Interviewer: How does a small binder grip a long helical surface where greasy and aromatic side chains are interspersed with polar ones that need hydrogen-bond partners? That is the problem posed by this phasin protein from Halogranum.

The target sequence is: MSETSNPFAQMFEMQRRSMEQSQKLFHQSLDFQKQSVKLFRDSMQSQKSVQQKGMDVSQTAVEAYLDMLEATVPGDEKAYDNLHEAVADQFEAFHDVNEESWAALQETLEENGDAYDEFVDQYAEYVDDSVDAYVQALGQFEEQTEAVTVELDE

The starting minibinder, 69 residues long, is: MKKIIKILGRFTIDIILNESEKIAEKLEKLAKKTKNPKVRRALLNLARQTRQQGFFAALIVYRIDKKLI

The predicted pose of the binder on its target:
Amino acid sequence: MSETSNPFAQMFEMQRRSMEQSQKLFHQSLDFQKQSVKLFRDSMQSQKSVQQKGMDVSQTAVEAYLDMLEATVPGDEKAYDNLHEAVADQFEAFHDVNEESWAALQETLEENGDAYDEFVDQYAEYVDDSVDAYVQALGQFEEQTEAVTVELDE
Amino acid sequence: MKKIIKILGRFTIDIILNESEKIAEKLEKLAKKTKNPKVRRALLNLARQTRQQGFFAALIVYRIDKKLI
Repeated sequence: MSETSNPFAQMFEMQRRSMEQSQKLFHQSLDFQKQSVKLFRDSMQSQKSVQQKGMDVSQTAVEAYLDMLEATVPGDEKAYDNLHEAVADQFEAFHDVNEESWAALQETLEENGDAYDEFVDQYAEYVDDSVDAYVQALGQFEEQTEAVTVELDE
Repeated sequence: MKKIIKILGRFTIDIILNESEKIAEKLEKLAKKTKNPKVRRALLNLARQTRQQGFFAALIVYRIDKKLI
């Protein structure tokens, strides 16, 4: 007896798993960044910001939506390939802007040594708070998806 | 089928916007704790940029949903 025989439940589960995997990668990446900052003051220059990592989660959500759309709305394979490429291009543009802004912040911090020390001390708290917010957001998504799946199964 | 796709699109938009707003709020909180005015300004600019990019990412989903549905 398979709980996955309901195609709507399968679609919601696929999206949920993609978001869970993305959240795990986000969490692990932020934990690594936090530890790196404590050990090496310059390590932040070589890593994506929390903002950029959050945008990766957003891209994953869009890609999961496209995958579900492709599975449920028959269409030209090239049209869906073009949509995936357009999404990737747009998020790459977002990342280019984010990288520039992050680099500008790092340059400003290096010009002001006291500000750098203050930022490093407070950045770890910012990372912890951001991880907590993402865990809460994923939990809300899981609750809403589960509620809709139960309603559709009736 | 159409109903489920709209529901999935709405969830995706909500995740993007909620994520963006929470990151921006925390950047603003960090900016308030920052004494250096140049650093504070940079953090506030990052917060504004975060909200803008979240809005545009959500628009991607909205436009795809409208075009295909």

Designer: It lays two helices along the target, offering both nonpolar packing and polar groups. All the structures here are computed, and the effects on binding are predicted from them rather than measured. Each variant is compared with the baseline, the best design so far.

Interviewer: What happens with F11H and I23V?

Designer: Binder F11 rests against target F141, Q144, T145 and V148, while I23 grazes target V50, G54 and Y126. Predicted affinity is about unchanged, so neither substitution is kept. The binder shifts, with H11 finding no lasting partner and V23 meeting target Q51. The phenylalanine's contacts may be dispensable, or those of the shifted pose may compensate.

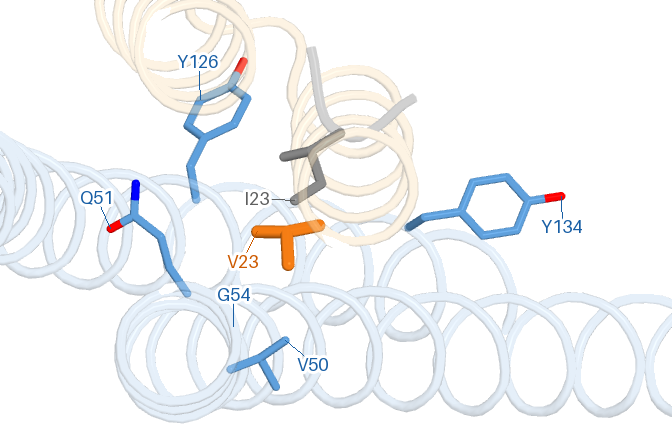
I23V is shown near target V50, Q51 and G54, with the old side chain gray, the new one orange and target residues blue. The close-ups each come from a single predicted structure, whose polar contacts are dashed; the description keeps to bonds found in a majority of the models.

Interviewer: How about A57Q with I69T?

Designer: Binder A57 sits against target F91, and I69 just reaches target V73. Predicted binding is far weaker, and the pair is dropped. No reliable bound arrangement emerges, so there are no new contacts to read. Glutamine may be too large for the alanine's space, though the substitutions are not separated.

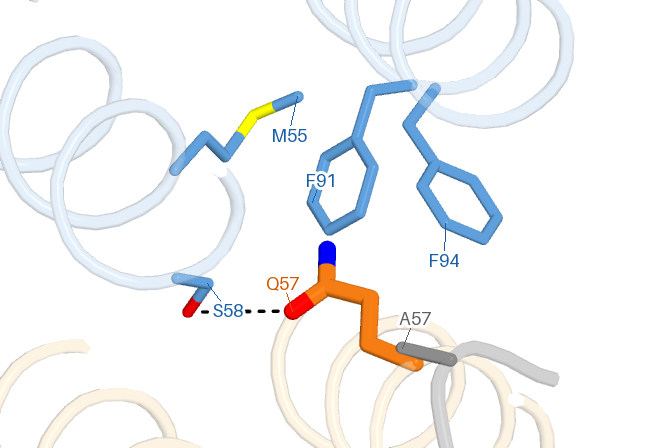
A57Q is shown with target M55, S58, F91 and F94.

Interviewer: And K33R with Q53D?

Designer: Binder K33 touches target Q122 and forms a salt bridge with E125. Binder Q53 lies against target M55 and F94, hydrogen bonding to N98 and the F94 backbone. This variant underperforms badly in silico and is discarded. Its placement is too uncertain to assign contacts. Arginine preserves the charge, so suspicion falls on aspartate, which would put a shorter, charged group beside nonpolar residues.

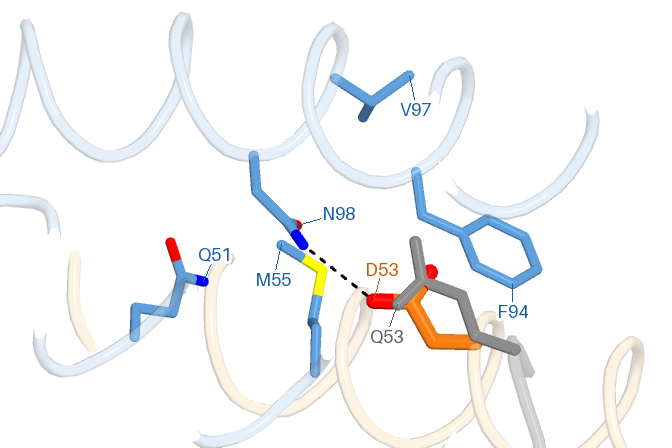
Q53D is shown with target M55, F94 and N98.

Interviewer: What do I5Y and A42Q do?

Designer: Binder I5 nestles among target Y65, L69 and V73, while A42 only brushes target L105. Predicted affinity rises, and this becomes the baseline. Y5 contacts target L69, T72 and V73 and hydrogen bonds to both the side chain and backbone of T72. Q42 lies along target L105 and hydrogen bonds to T108. Both combine packing with a polar bond, which plausibly helps, but the pose also shifts and neither can take sole credit.

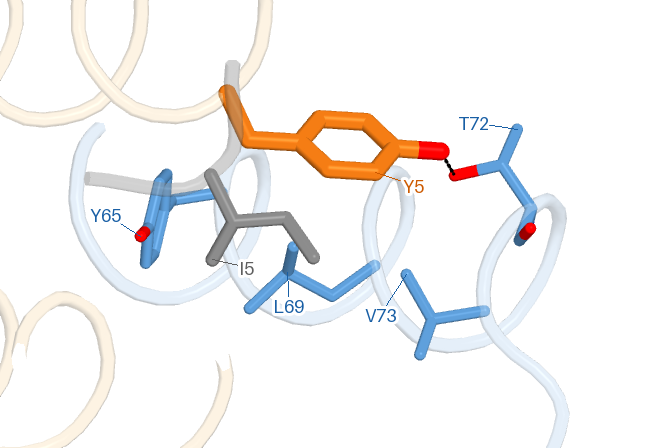
I5Y is shown with target Y65, L69, T72 and V73.

Interviewer: From there, what about K26Q and F56M?

Designer: Binder K26 now skims target Q47, and F56 leans on target Q90 and F94. The variant outperforms the baseline in silico, so both substitutions carry forward. Q26 hydrogen bonds to target Q47, and M56 stays against F94. Elsewhere, binder Q42 gains a bond to the target A104 backbone, and Q53 recovers its bond to target N98. Pairing two amides may help, as may a flexible methionine that lets its neighbors settle.

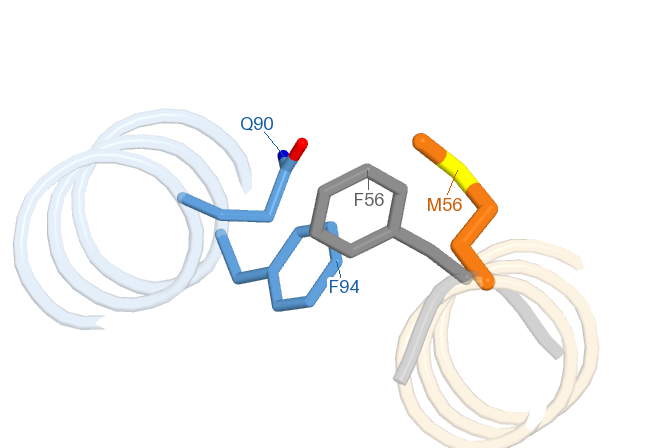
F56M is shown with target Q90 and F94, the old binder laid onto the new pose.

Interviewer: What comes of F11W with L46E?

Designer: Binder F11 has no consistent partner in this baseline, while L46 rests on target S101 and W102. The pair is predicted to be harmless but brings no gain, so the baseline stands. W11 remains unengaged. E46 stays against target W102 and hydrogen bonds to it, Q51 and S101. The cost of stripping water from a carboxylate may cancel the value of those bonds.

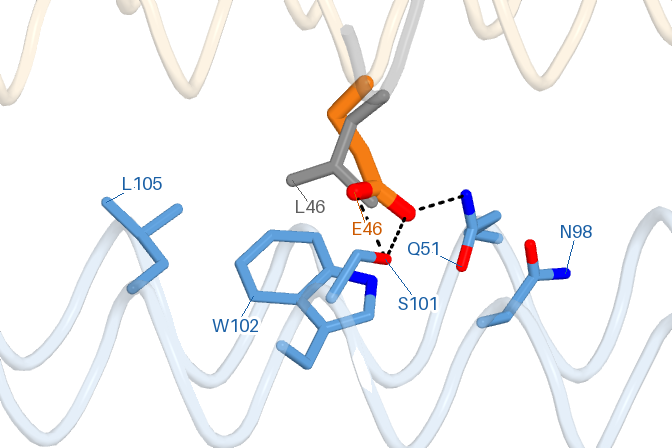
L46E is shown with target Q51, S101 and W102.

Interviewer: And I4M with V39T?

Designer: Binder I4 makes no persistent contact, and V39 touches target L105 and L109. Predicted binding is much the same, and neither is adopted. M4 is also unengaged, while T39 meets target F40. Threonine is close to valine in size and seems to trade one small contact patch for another.

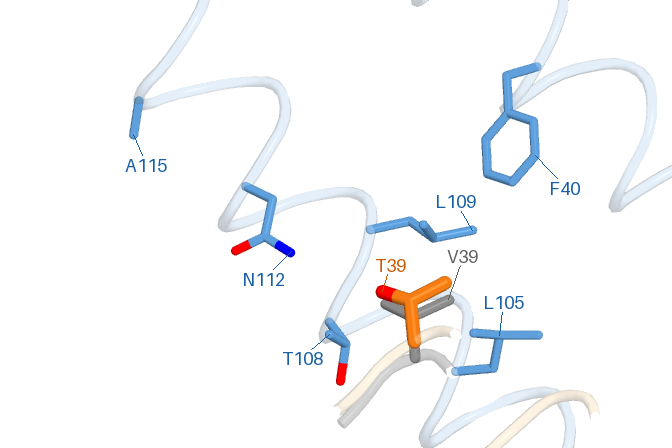
V39T is shown with target F40, L105 and L109.

Interviewer: What if L46E comes with I4T?

Designer: Again binder I4 has no regular partner, and L46 sits on target S101 and W102. Predicted affinity holds level, leaving the baseline in place. T4 picks up nothing, and E46 makes the same bonds to target Q51, S101 and W102. Seeing this with a different companion strengthens the inference that glutamate and leucine are an even trade here.

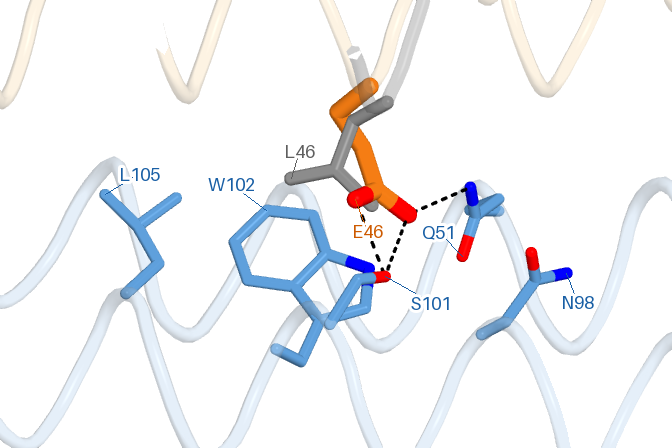
L46E is shown with target Q51, N98, S101, W102 and L105.

Interviewer: How do K33Q and A57W fare?

Designer: Binder K33 has no stable contact by now, and A57 still faces target F91. Predicted affinity falls steeply, so both are rejected. Q33 grazes target F40, while W57 spreads across target V62, V87, Q90 and F91. However, binder Q53 loses its bond to target N98, and binder I60 leaves target Q90. Tryptophan probably wedges the helices apart. Together with the A57Q variant, this suggests that position 57 has little room.

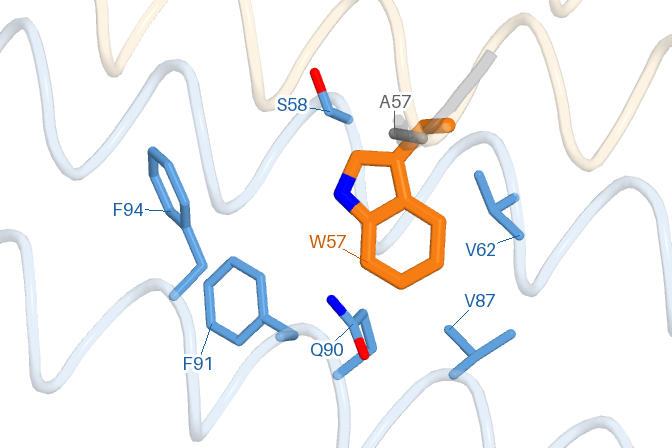
A57W is shown with target V62, V87, Q90 and F91.

Interviewer: What about T34K and Q42Y?

Designer: Binder T34 lacks a steady partner. Q42 lies on target L105 and bonds to T108 and the A104 backbone. The pair is predicted to be very harmful and is left behind. K34 reaches target F40. Y42 covers target A104, L105 and T108 without either hydrogen bond, and distant binder Y5 loses a bond to target T72. A rigid ring may fit worse than the amide, although lysine beside a nonpolar residue could also cost something.

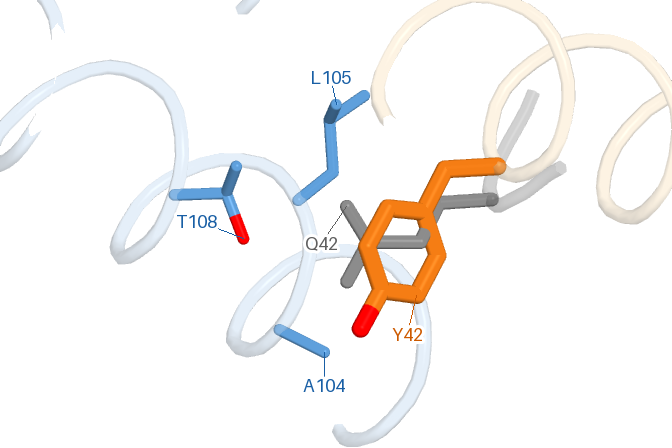
Q42Y is shown with target A104, L105 and T108.

Interviewer: And F11Y with Q53G?

Designer: Binder F11 is still unengaged, whereas Q53 contacts target M55 and F94 and bonds to N98. Predicted binding is weaker, and the baseline stays. Y11 finds no partner, G53 scarcely reaches target M55 and F94, and binder M56 loses F94 too. Glycine is the likelier cause, since it removes an interface side chain and tends to destabilize helices.

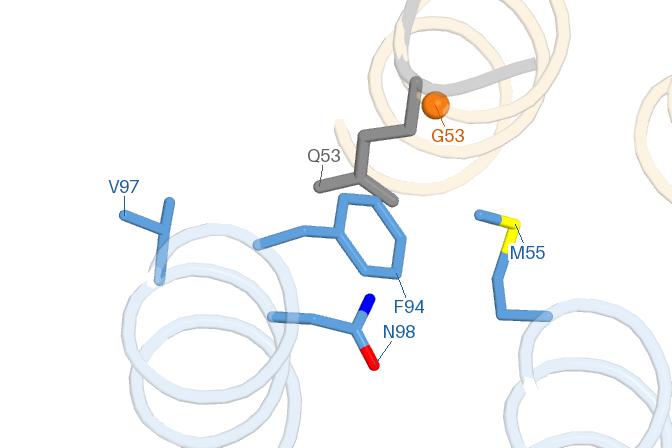
Q53G is shown with target M55, F94, V97 and N98.

Interviewer: What follows from I7T and E19G?

Designer: Binder I7 has no lasting contact, and E19 lies against target G54. The variant underperforms in silico and is set aside. Neither new residue holds on to the target. Lost packing and a glycine within the helix could explain this, though threonine is also a modest helix former.

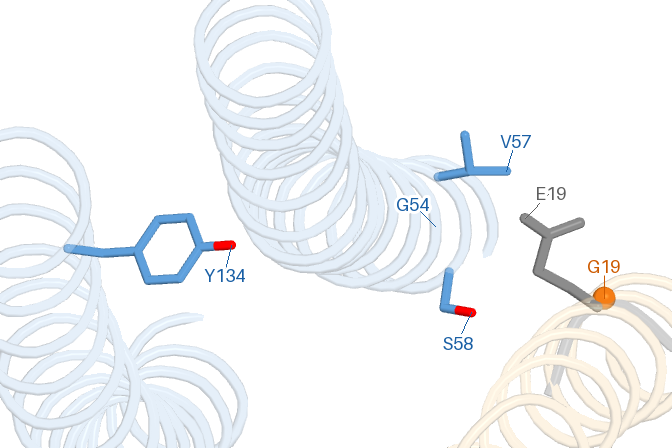
E19G is shown with target G54, V57, S58 and Y134.

Interviewer: How about L30S with K67L?

Designer: Binder L30 rests against target Q47, and K67 has no settled partner. The pair is predicted to be helpful and joins the baseline. S30 hydrogen bonds to target Q47, while L67 only brushes target L83. Binder Y5 and D65 gain contacts with target Y65, and binder L68 with target Y80. A hydroxyl may suit the Q47 amide better than leucine does, but the adjustments near the binder's ends may matter as much.

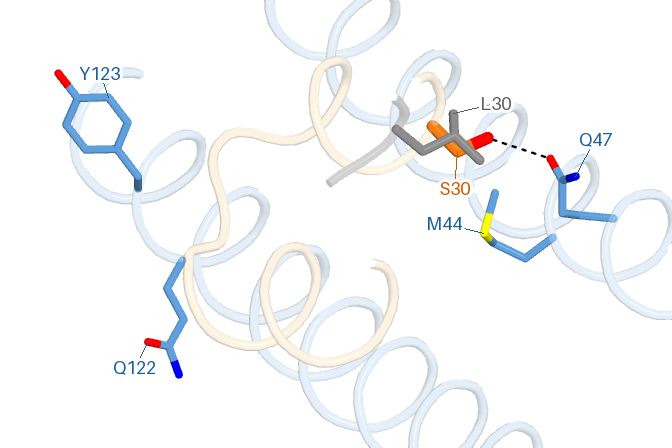
L30S is shown with target M44, Q47, Q122 and Y123.

Interviewer: What do Q42R and V61A do?

Designer: Binder Q42 still touches target L105 and bonds to A104 and T108, while V61 sits against target Y65. Predicted affinity falls, so neither is retained. R42 contacts target A104 and L105 and keeps the T108 bond, but loses the backbone bond. Binder A61 hardly reaches target Y65. The L46E variants lose that same backbone bond without a net penalty, so arginine's bulk or the thinner packing at position 61 may matter more.

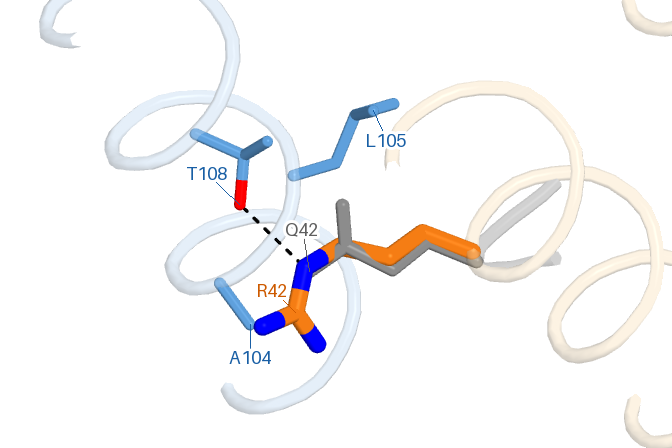
Q42R is shown with target A104, L105 and T108.

Interviewer: And I23S with L27Q?

Designer: Binder I23 lies on target Q51 and G54, and L27 on target Q47 and W102. The variant roughly ties in silico and is not taken forward. S23 keeps target Q51, while Q27 makes only glancing contacts. Binder T12 and I16 pick up target V62, and binder I15 meets target A61, which may offset the lost packing.

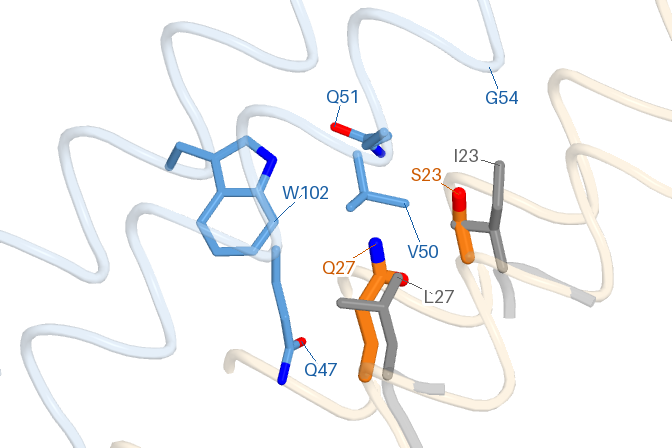
I23S and L27Q are shown with target Q47, Q51, G54 and W102.

Interviewer: What happens with Q26T and Q53H?

Designer: Binder Q26 now only skims target Q47 and V50. Q53 retains target M55, F94 and its N98 bond. Predicted binding is essentially unchanged, as is the baseline. T26 grazes target Q47, and H53 contacts target M55, F91 and F94 without the hydrogen bond. Given the aspartate and glycine variants, filling this space with a largely neutral side chain seems more important than that bond.

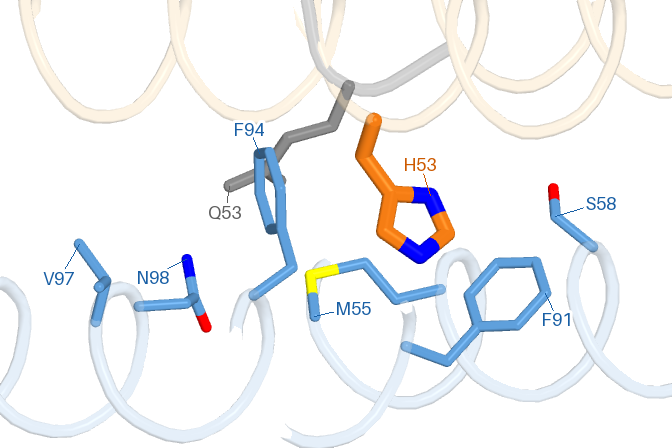
Q53H is shown with target M55, F91, F94 and N98.

Interviewer: Which design comes out best overall?

Designer: The one carrying I5Y, K26Q, L30S, A42Q, F56M and K67L. Its predicted binding is far stronger than the starting design's, and its interface is modelled with confidence.

Its sequence is: MKKIYKILGRFTIDIILNESEKIAEQLEKSAKKTKNPKVRRQLLNLARQTRQQGFMAALIVYRIDKLLI

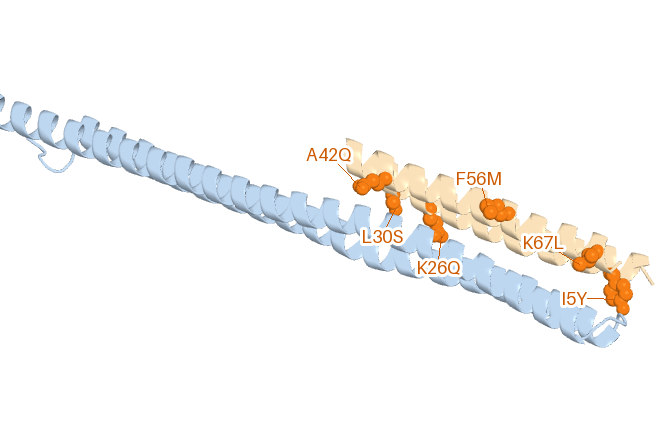
The whole final complex is shown with the target pale blue, the binder pale orange and side chains that differ from the start as orange spheres.

Interviewer: So what does this target want from a binder?

Designer: The predictions favor a long strip of packing punctuated by neutral hydrogen-bonding groups. On the first helix, that means tyrosine at 5 against target L69, T72 and V73, and polar residues at 26 and 30 near target Q47. On the second, they favor glutamine at 42 beside target L105 and T108, glutamine or histidine at 53 and methionine at 56 against target F94, a small alanine at 57 facing target F91, and valine at 61 against target Y65. Leucine at 67 accompanies a gain but makes little contact. Because the substitutions come in pairs, these individual preferences are inferences.

Binder positions 4, 11, 23, 27, 39 and 46 appear more tolerant. The predictions argue against bulk at 57, tyrosine or arginine at 42, aspartate at 53, trimming 61, and glycine at 19 or 53. They favor added contacts only where the side chain also seems to fit the space.